User: The target is thioredoxin: MASNVTDKSFEEEVLKSDLPVLVDFWAEWCSPCRMLTPIIEEISKDLESKVKVLKMNIDENPEIPSKYGIRSIPTVMLFKNGEQKDTKVGLHQKNSLIEWINNNI

The starting nanobody, numbered sequentially like the target, is: QLQLVESGGGLVQAGGSLRLSCTASGRSIMMGWFRQGPGKEREFVARIIVINGRTYYADSVKGRFTISRDNAKNTLYLQMNSLKSEDTAVYYCAALSPSNYSLDNLFDSWGKGTRVTVSS

Computed backbone of the complex, before any changes:
């Protein structure tokens, strides 16, 4: 199951991670975000040794989404070696997301 | 756009209480209260997620204000207790339509506001 990340834990869990990190930005009121959740959980399991998967609730954590310019949800963002590498906005199918992740890690 | 009509504003002594209401013309996925004091920018007060009732508050009102909603009446409430002079403002009801997931101008429907004046 993908773990939560917060404004306070982001540096340690995302920017200092040895693995590339996928961050799923979501909110409870966002229906397509809830539809993406089971897909993200499957990806977390399938790519466990290659990418760390975290979720950030934007209602509880306003600082990081603002810093990285998140303008709509759902949004998933890849980080590698402490840097933002790429961003994907909206609801996407599992195979599309896995291909995108593999092309950027 | 939803039509939002606020009521319940007025003059109240510091330490007092007031209850604001907002009736909405249709369905929303999130509702909230904002306020604008004299010479200030509009600021967030509280919001409630319609599907699960989860609430969020500005730090300045936490513990004193309570947001709630009556689903049957499609009415949003703000119970304001322990009022202070700095709570003096026009209070606006706001709502999010079911199909908007942009975070720019998140609330897309706004009421005309109701004035609250807190005297010492």
């Amino acid at each position: 199951m993908a773990s939560n990340v917060t404004d306070k834990s982001f540096e340690e869990e995302v920017l200092k991670s040895d693995l590339p990190v996928l961050v799923d930005f979501w909110a409870e009121w966002c229906s397509p975000c809830r539809m993406l959740t089971p897909i993200i959980e499957e990806i977390s399991k399938d790519l466990e040794s290659k990418v760390k998967v975290l979720k950030m609730n934007i209602d509880e954590n306003p600082e990081i989404p603002s810093k990285y310019g998140i303008r709509s949800i759902p949004t998933v963002m890849l980080f590698k070696n402490g840097e933002q590498k790429d961003t994907k906005v909206g609801l996407h199918q599992k195979n599309s997301l896995i291909e995108w992740i593999n092309n950027n890690i | 756009q939803l039509q939002l009509v606020e009521s319940g504003g007025g003059l109240v002594q510091a330490g007092g209480s007031l209850r604001l209401s907002c009736t909405a013309s249709g369905r929303s996925i999130m509702m909230g209260w904002f306020r604008q004091g004299p010479g200030k920018e509009r600021e967030f007060v509280a919001r409630i997620i319609v599907i699960n009732g989860r609430t969020y508050y500005a730090d300045s009102v936490k513990g004193r204000f309570t947001i709630s909603r009556d689903n049957a009446k499609n009415t949003l409430y703000l119970q304001m207790n322990s009022l202070k002079s700095e709570d003096t403002a026009v209070y606006y009801c706001a709502a999010l339509s079911p199909s908007n997931y942009s975070l720019d101008n998140l609330f897309d429907s706004w009421g005309k506001g109701t004035r609250v004046t807190v005297s010492s």

All structures and binding effects here come from computation, with nothing measured. What does Leu103→His + Asp104→Arg do to the nanobody?

Advisor: Predicted affinity falls. A hydrophobic side chain turns polar and its neighbour's charge is reversed, but neither the starting design nor this mutant can be placed reliably on the target, so contacts cannot explain the result. The starting design remains the parent, the best so far and the basis for the next mutant.

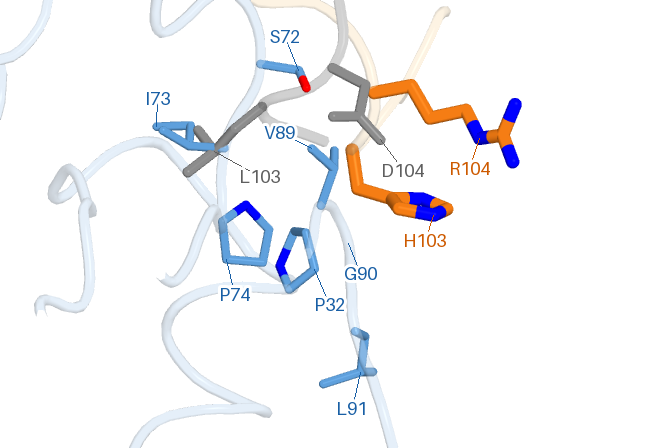
Leu103→His + Asp104→Arg, parent overlaid on the mutant's pose, with old side chains gray, new ones orange and target residues, including Pro32, Ile73 and Leu91, blue. Each close-up shows one of several predicted models, with close polar atoms joined by dashes; a bond that most other predictions lack is treated as absent in the text.

User: What about Met30→Tyr + Arg47→Tyr?

Advisor: This mutant is predicted to bind worse. Two flexible side chains become bulky rings and a positive charge is removed. With no dependable binding geometry before or after, their target partners are unknown.

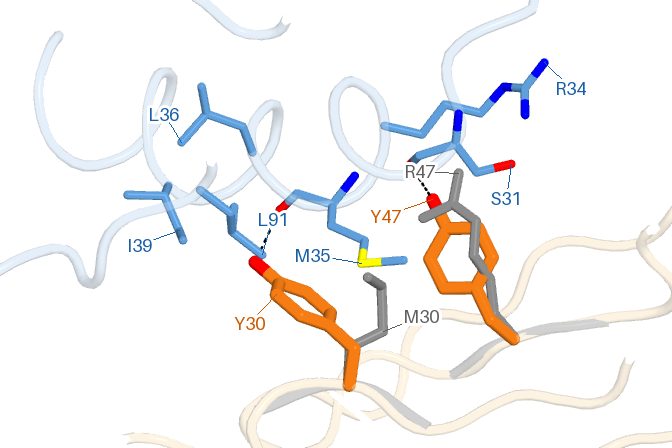
Met30→Tyr + Arg47→Tyr near target Arg34, Met35 and Leu36, parent overlaid on the mutant's pose.

User: And Ile51→Asp + Arg54→Tyr + Leu103→Met?

Advisor: The modelled interaction gets weaker. The first two substitutions make the nanobody more negative, while the third exchanges a branched hydrophobic side chain for an unbranched one. The complex remains too uncertain to say which matters.

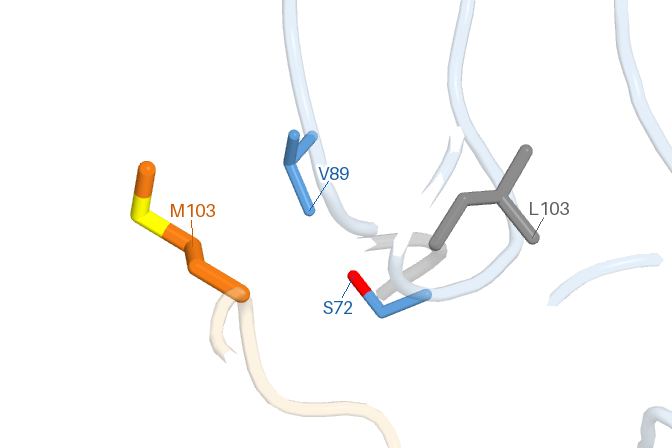
Leu103→Met near target Ser72 and Val89, parent overlaid on the mutant's pose.

User: How does Arg47→Lys + Arg54→Lys + Leu106→Gly fare?

Advisor: It lowers predicted affinity. Lysine keeps arginine's charge with fewer hydrogen-bonding options, and glycine removes a hydrophobic side chain while loosening the backbone. There is no trustworthy interface to connect these changes to the loss.

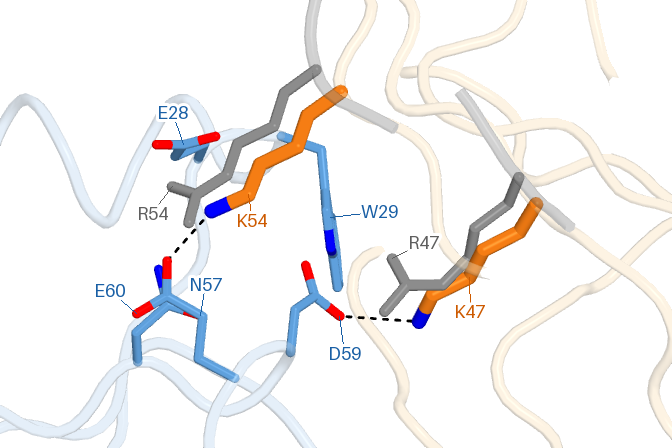
Arg47→Lys + Arg54→Lys with target Glu28, Trp29, Asp59 and Glu60.

User: What happens with Tyr101→Phe + Leu106→Phe?

Advisor: Binding is predicted to be worse. Binder position 101 loses its hydroxyl and position 106 gains a ring, yet the extra nonpolar character does not settle the nanobody into a definite orientation.

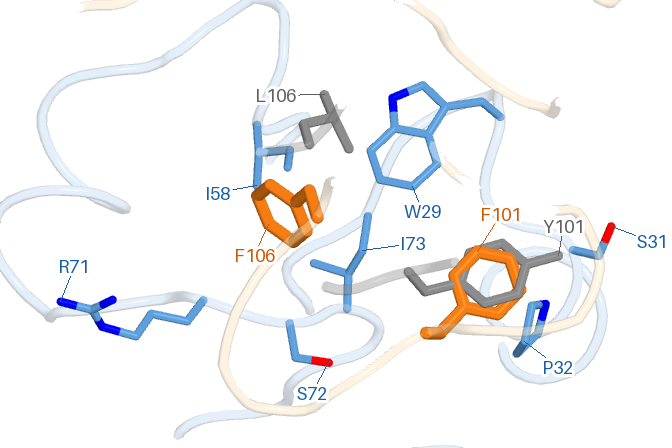
Tyr101→Phe + Leu106→Phe with target Trp29, Pro32, Ile58 and Ile73.

User: And Tyr101→Leu by itself?

Advisor: Predicted affinity falls, so the starting design is still the parent. A smaller aliphatic side chain replaces the aromatic one, but both complexes are too poorly defined to show why that costs anything.

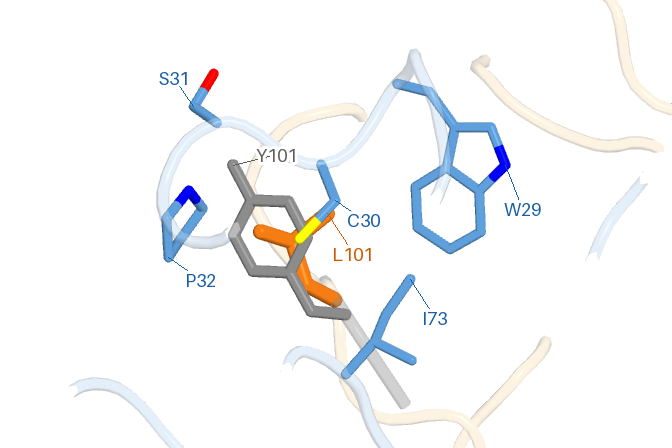
Tyr101→Leu with target Trp29, Pro32 and Ile73.

User: What does Ile29→Thr do?

Advisor: The modelled interaction gets much stronger, and this mutant becomes the parent. The nanobody now has a well-defined position on the target, with its Thr29 just grazing target Trp29. Threonine keeps isoleucine's branching close to the backbone but is smaller and more polar. So light a contact does not explain so large a gain. Possibly the longer isoleucine crowds the tryptophan or holds the binder's loop in an unsuitable shape.

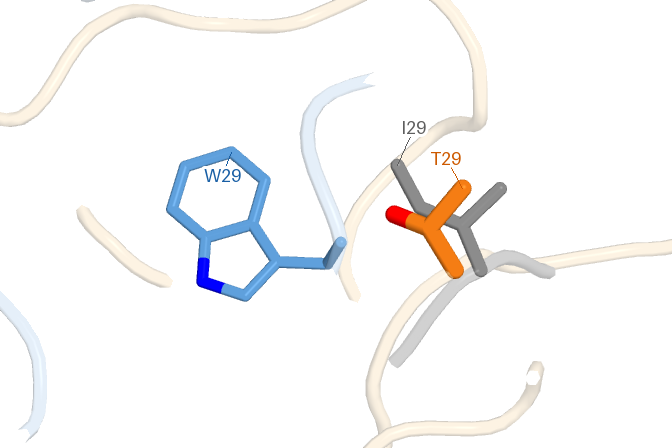
Ile29→Thr beside target Trp29.

User: How about Ile51→Val + Tyr56→Asn?

Advisor: Predicted affinity falls sharply. The parent's Ile51 only brushes target Glu28 and Arg34, whereas Val51 rests against Arg34. Binder Tyr56 lies against target Asp59 and Glu60, and the shorter Asn56 keeps no consistent contact. Losing the ring's cover over this acidic stretch is the likelier cause, although the substitutions are not tested separately.

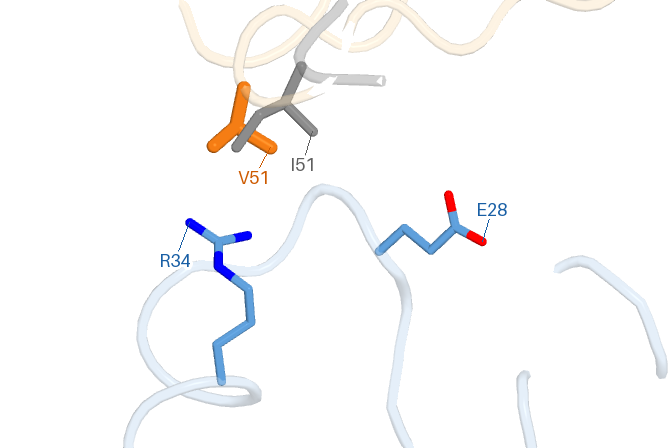
Ile51→Val with target Glu28 and Arg34.

User: What comes of Ile49→Asn + Asp104→Lys?

Advisor: The mutant is predicted to bind far worse. In the parent, Ile49 sits against target Trp29, and Asp104 forms a salt bridge with target Arg71. The mutant has no reliable placement. Asparagine would offer the indole ring a polar partner, and lysine would put a positive charge beside the arginine, so either could contribute.

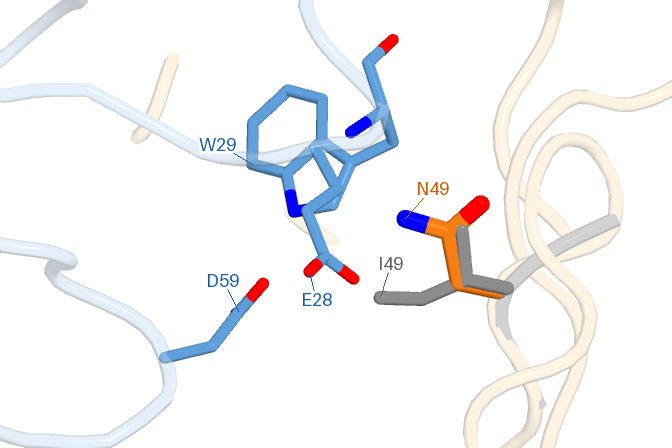
Ile49→Asn overlaid on the parent's pose, with target Glu28, Trp29 and Asp59.

User: And Asn100→Met?

Advisor: The modelled interaction gets much weaker. Binder Asn100 makes only glancing contact with target Trp29, yet with methionine the binding geometry becomes uncertain. That contact does not account for the loss; the small polar residue may instead help shape its own loop.

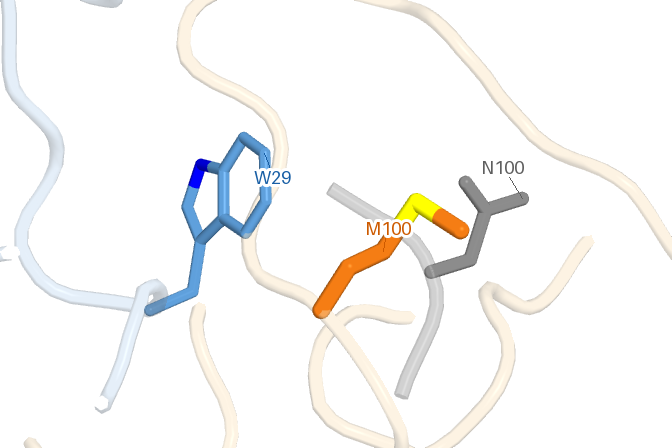
Asn100→Met overlaid on the parent's pose, beside target Trp29.

User: What is the effect of Leu103→Asp?

Advisor: Predicted affinity falls steeply. Binder Leu103 nestles among target Trp29, Ile58, Ile70, Arg71, Ser72 and Ile73, and its backbone hydrogen-bonds to that of Arg71. With aspartate, no dependable complex emerges. A tryptophan and three isoleucines make this a largely hydrophobic pocket, where a carboxylate would probably give up its surrounding water for little in return.

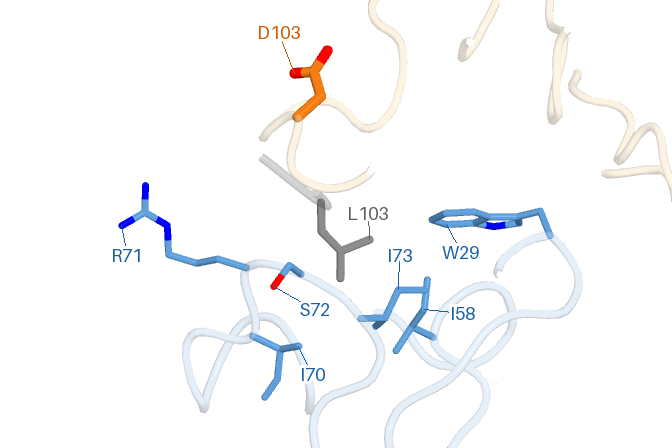
Leu103→Asp overlaid on the parent's pose, among target Trp29, Ile58, Ile70, Arg71 and Ile73.

User: How does Ser28→Thr + Thr29→Val + Leu96→Lys compare?

Advisor: It is predicted to bind better, and all three substitutions carry forward. Binder position 28 has no lasting target contact either way. Val29 rests against target Trp29, which Thr29 only grazes, and Lys96 touches that residue just as Leu96 does, presumably through its hydrocarbon stem. Elsewhere, binder Ile51 settles against target Glu28, while binder Tyr101 loses its packing with target Ile73.

Valine is about threonine's size but nonpolar, so it may suit the ring without isoleucine's extra length. The gain, however, can only be credited to the three together.

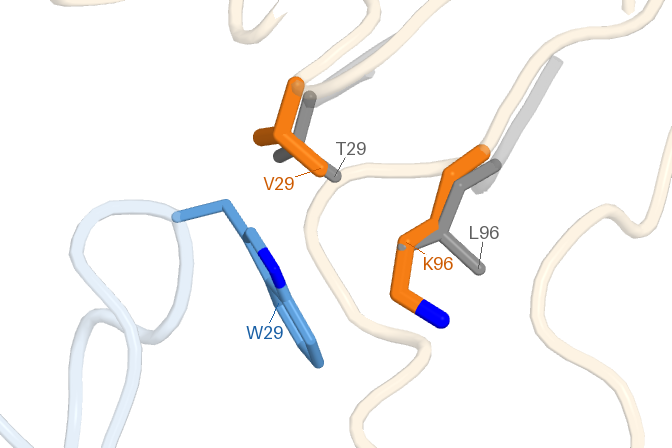
Thr29→Val + Leu96→Lys around target Trp29.

User: What about Arg47→Tyr + Leu103→Gln?

Advisor: There is a large fall in predicted affinity. The parent's Arg47 forms a salt bridge with target Asp59, and its Leu103 occupies the hydrophobic pocket; the mutant's position is unresolved. Tyrosine cannot supply the charge, and glutamine would bring a polar amide among the target's isoleucines. Both are plausible causes.

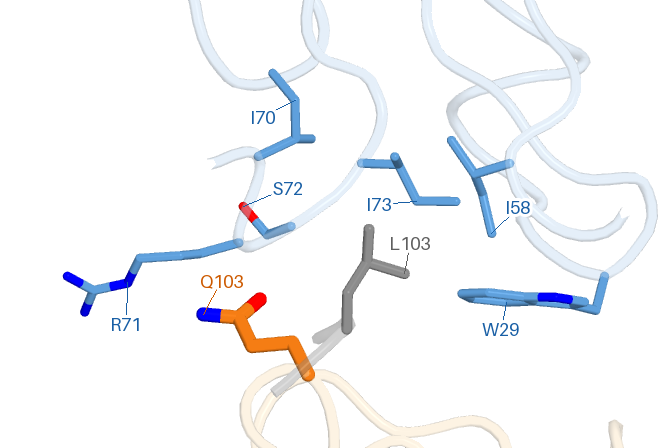
Leu103→Gln overlaid on the parent's pose, among target Trp29, Ile58, Ile70 and Ile73.

User: And Tyr101→Leu + Asp104→Thr?

Advisor: Predicted affinity rises, making this the new parent. Like the tyrosine, Leu101 lies against target Pro32 and shares a backbone hydrogen bond with target Ile73, so neither contact needs a ring. Thr104 stays against target Arg71 but gives up aspartate's salt bridge, which appears dispensable here.

The contacts do not explain the gain. Tyr101→Leu alone lowers predicted affinity in the starting design, so either Thr104 supplies the benefit or leucine's effect depends on the surrounding substitutions.

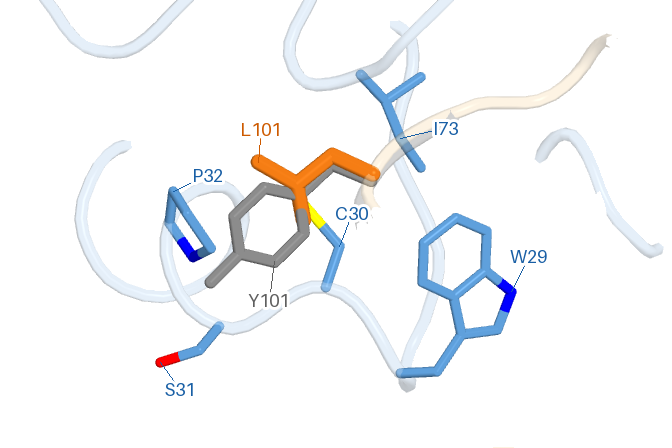
Tyr101→Leu with target Trp29, Cys30, Ser31, Pro32 and Ile73.

User: What does Ile51→Leu + Asn52→Leu + Asn100→His do?

Advisor: It makes the modelled interaction much weaker. The parent's Ile51 leans on target Glu28, while its Asn52 and Asn100 only skim target Glu28 and Trp29, respectively. The mutant has no clear binding orientation. As with Asn100→Met, a larger residue at binder position 100 may disturb the loop, but the two new leucines could also be responsible.

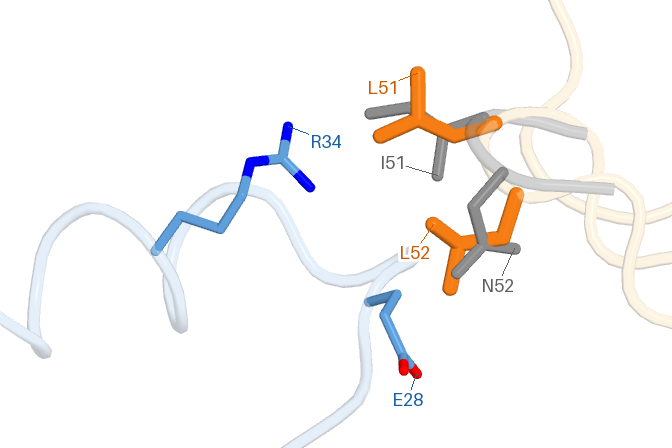
Ile51→Leu + Asn52→Leu with target Glu28 and Arg34.

User: How about Leu103→Arg + Leu106→Arg?

Advisor: This one is predicted to bind far worse. Binder Leu103 fills the pocket beside target Trp29, and binder Leu106 lightly touches that tryptophan. With two arginines, the nanobody cannot be placed with confidence. Arg103 would push a long, charged side chain into nonpolar surroundings next to target Arg71. That fits the other polar replacements there, though Arg106 may add to the loss.

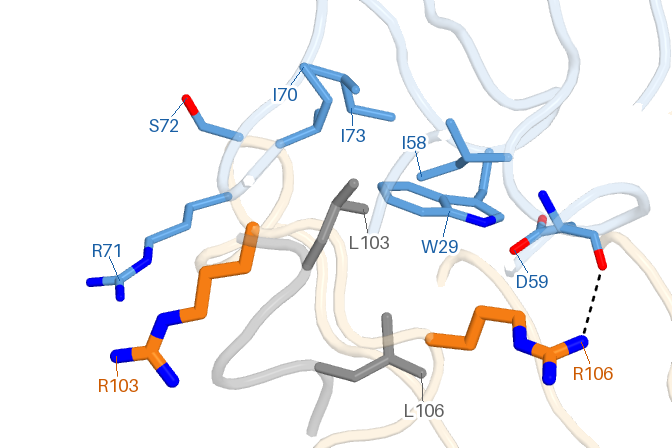
Leu103→Arg + Leu106→Arg with target Trp29, Ile58, Asp59, Arg71 and Ile73.

User: What happens with Thr104→Tyr?

Advisor: Predicted affinity falls. Tyr104 lies against target Arg71 as the threonine does, but elsewhere binder Met30 loses its contact with target Trp29. The bulky ring gains no new partner and may shift the nanobody enough to loosen its fit around the tryptophan.

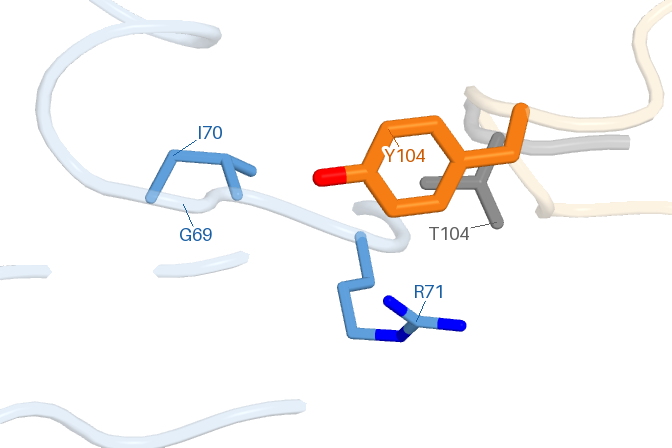
Thr104→Tyr with target Gly69, Ile70 and Arg71.

User: And Lys96→Asn + Asn100→Ser + Leu101→Tyr?

Advisor: The modelled interaction gets far weaker. In the parent, Lys96 presses on target Trp29, Asn100 brushes it, and Leu101 meets target Pro32 and Ile73. The mutant's contacts are uncertain. Earlier parents accommodate Tyr101, which points tentatively to the other substitutions: Asn96 may be too short and polar to cover the tryptophan, and Ser100 may not support the loop as asparagine does.

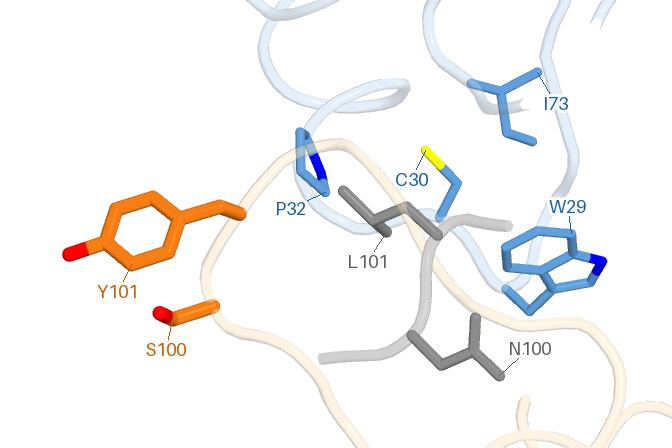
Asn100→Ser + Leu101→Tyr overlaid on the parent's pose, with target Trp29, Pro32 and Ile73.

User: What is the effect of Leu101→Pro?

Advisor: Predicted affinity falls a long way, and the parent is kept. Binder Leu101 rests on target Pro32 and pairs its backbone with that of target Ile73, whereas the proline mutant finds no dependable position. Unlike leucine and tyrosine, proline lacks a backbone NH and restricts the chain's shape, so it probably disrupts that pairing.

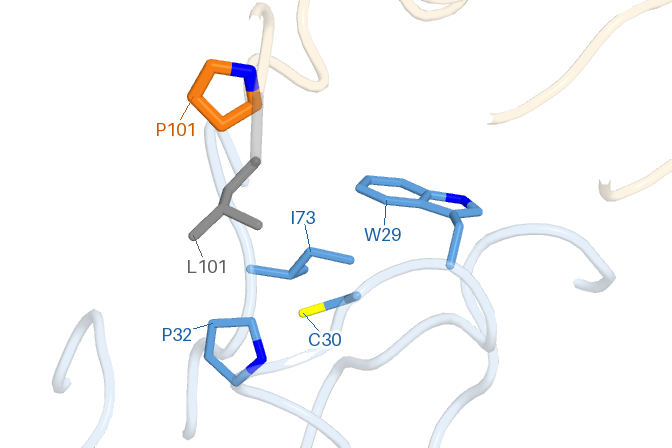
Leu101→Pro with target Trp29, Cys30, Pro32 and Ile73.

User: Which design is best overall?

Advisor: The one carrying Ser28→Thr + Ile29→Val + Leu96→Lys + Tyr101→Leu + Asp104→Thr. It is predicted to bind far better than the starting design, with a confidently modelled interface.

Its sequence is: QLQLVESGGGLVQAGGSLRLSCTASGRTVMMGWFRQGPGKEREFVARIIVINGRTYYADSVKGRFTISRDNAKNTLYLQMNSLKSEDTAVYYCAAKSPSNLSLTNLFDSWGKGTRVTVSS

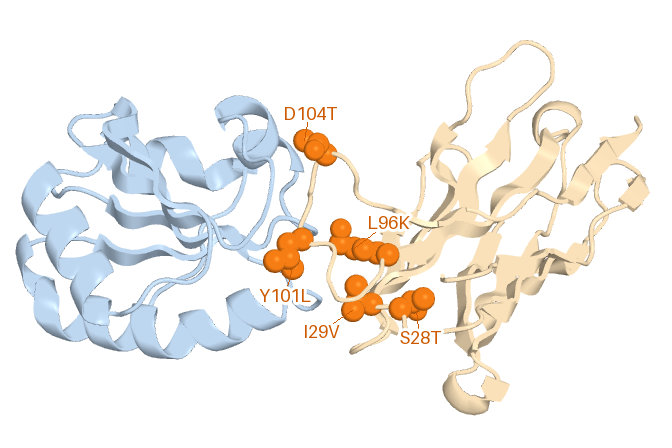
The whole final complex, with thioredoxin pale blue, the nanobody pale orange and side chains that differ from the start as orange spheres.

User: What does this target want from a binder?

Advisor: The predictions favor hydrocarbon surface around target Trp29, supplied by binder Val29, Met30, Ile49, Leu103 and probably the stem of Lys96. At binder position 29 they favor a compact side chain, threonine or valine, over isoleucine. Leu103 also fills the pocket lined by target Ile58, Ile70 and Ile73, while binder Leu101 covers target Pro32. The backbones of these two leucines hydrogen-bond to target Arg71 and Ile73, respectively.

Along the target's acidic stretch, the favored design pairs binder Arg47 with Asp59 and binder Arg54 with Glu60, and its Tyr56 covers both acids and hydrogen-bonds to Glu60. Binder Ile51 meets target Glu28, and a small Thr104 suffices against target Arg71.

The predictions argue against charged or polar residues at binder position 103, proline at 101, tyrosine at 104 and methionine at 100. Replacing Arg47, Ile49, Arg54 or Tyr56 also looks unfavorable, though that evidence comes only from mutants with several substitutions.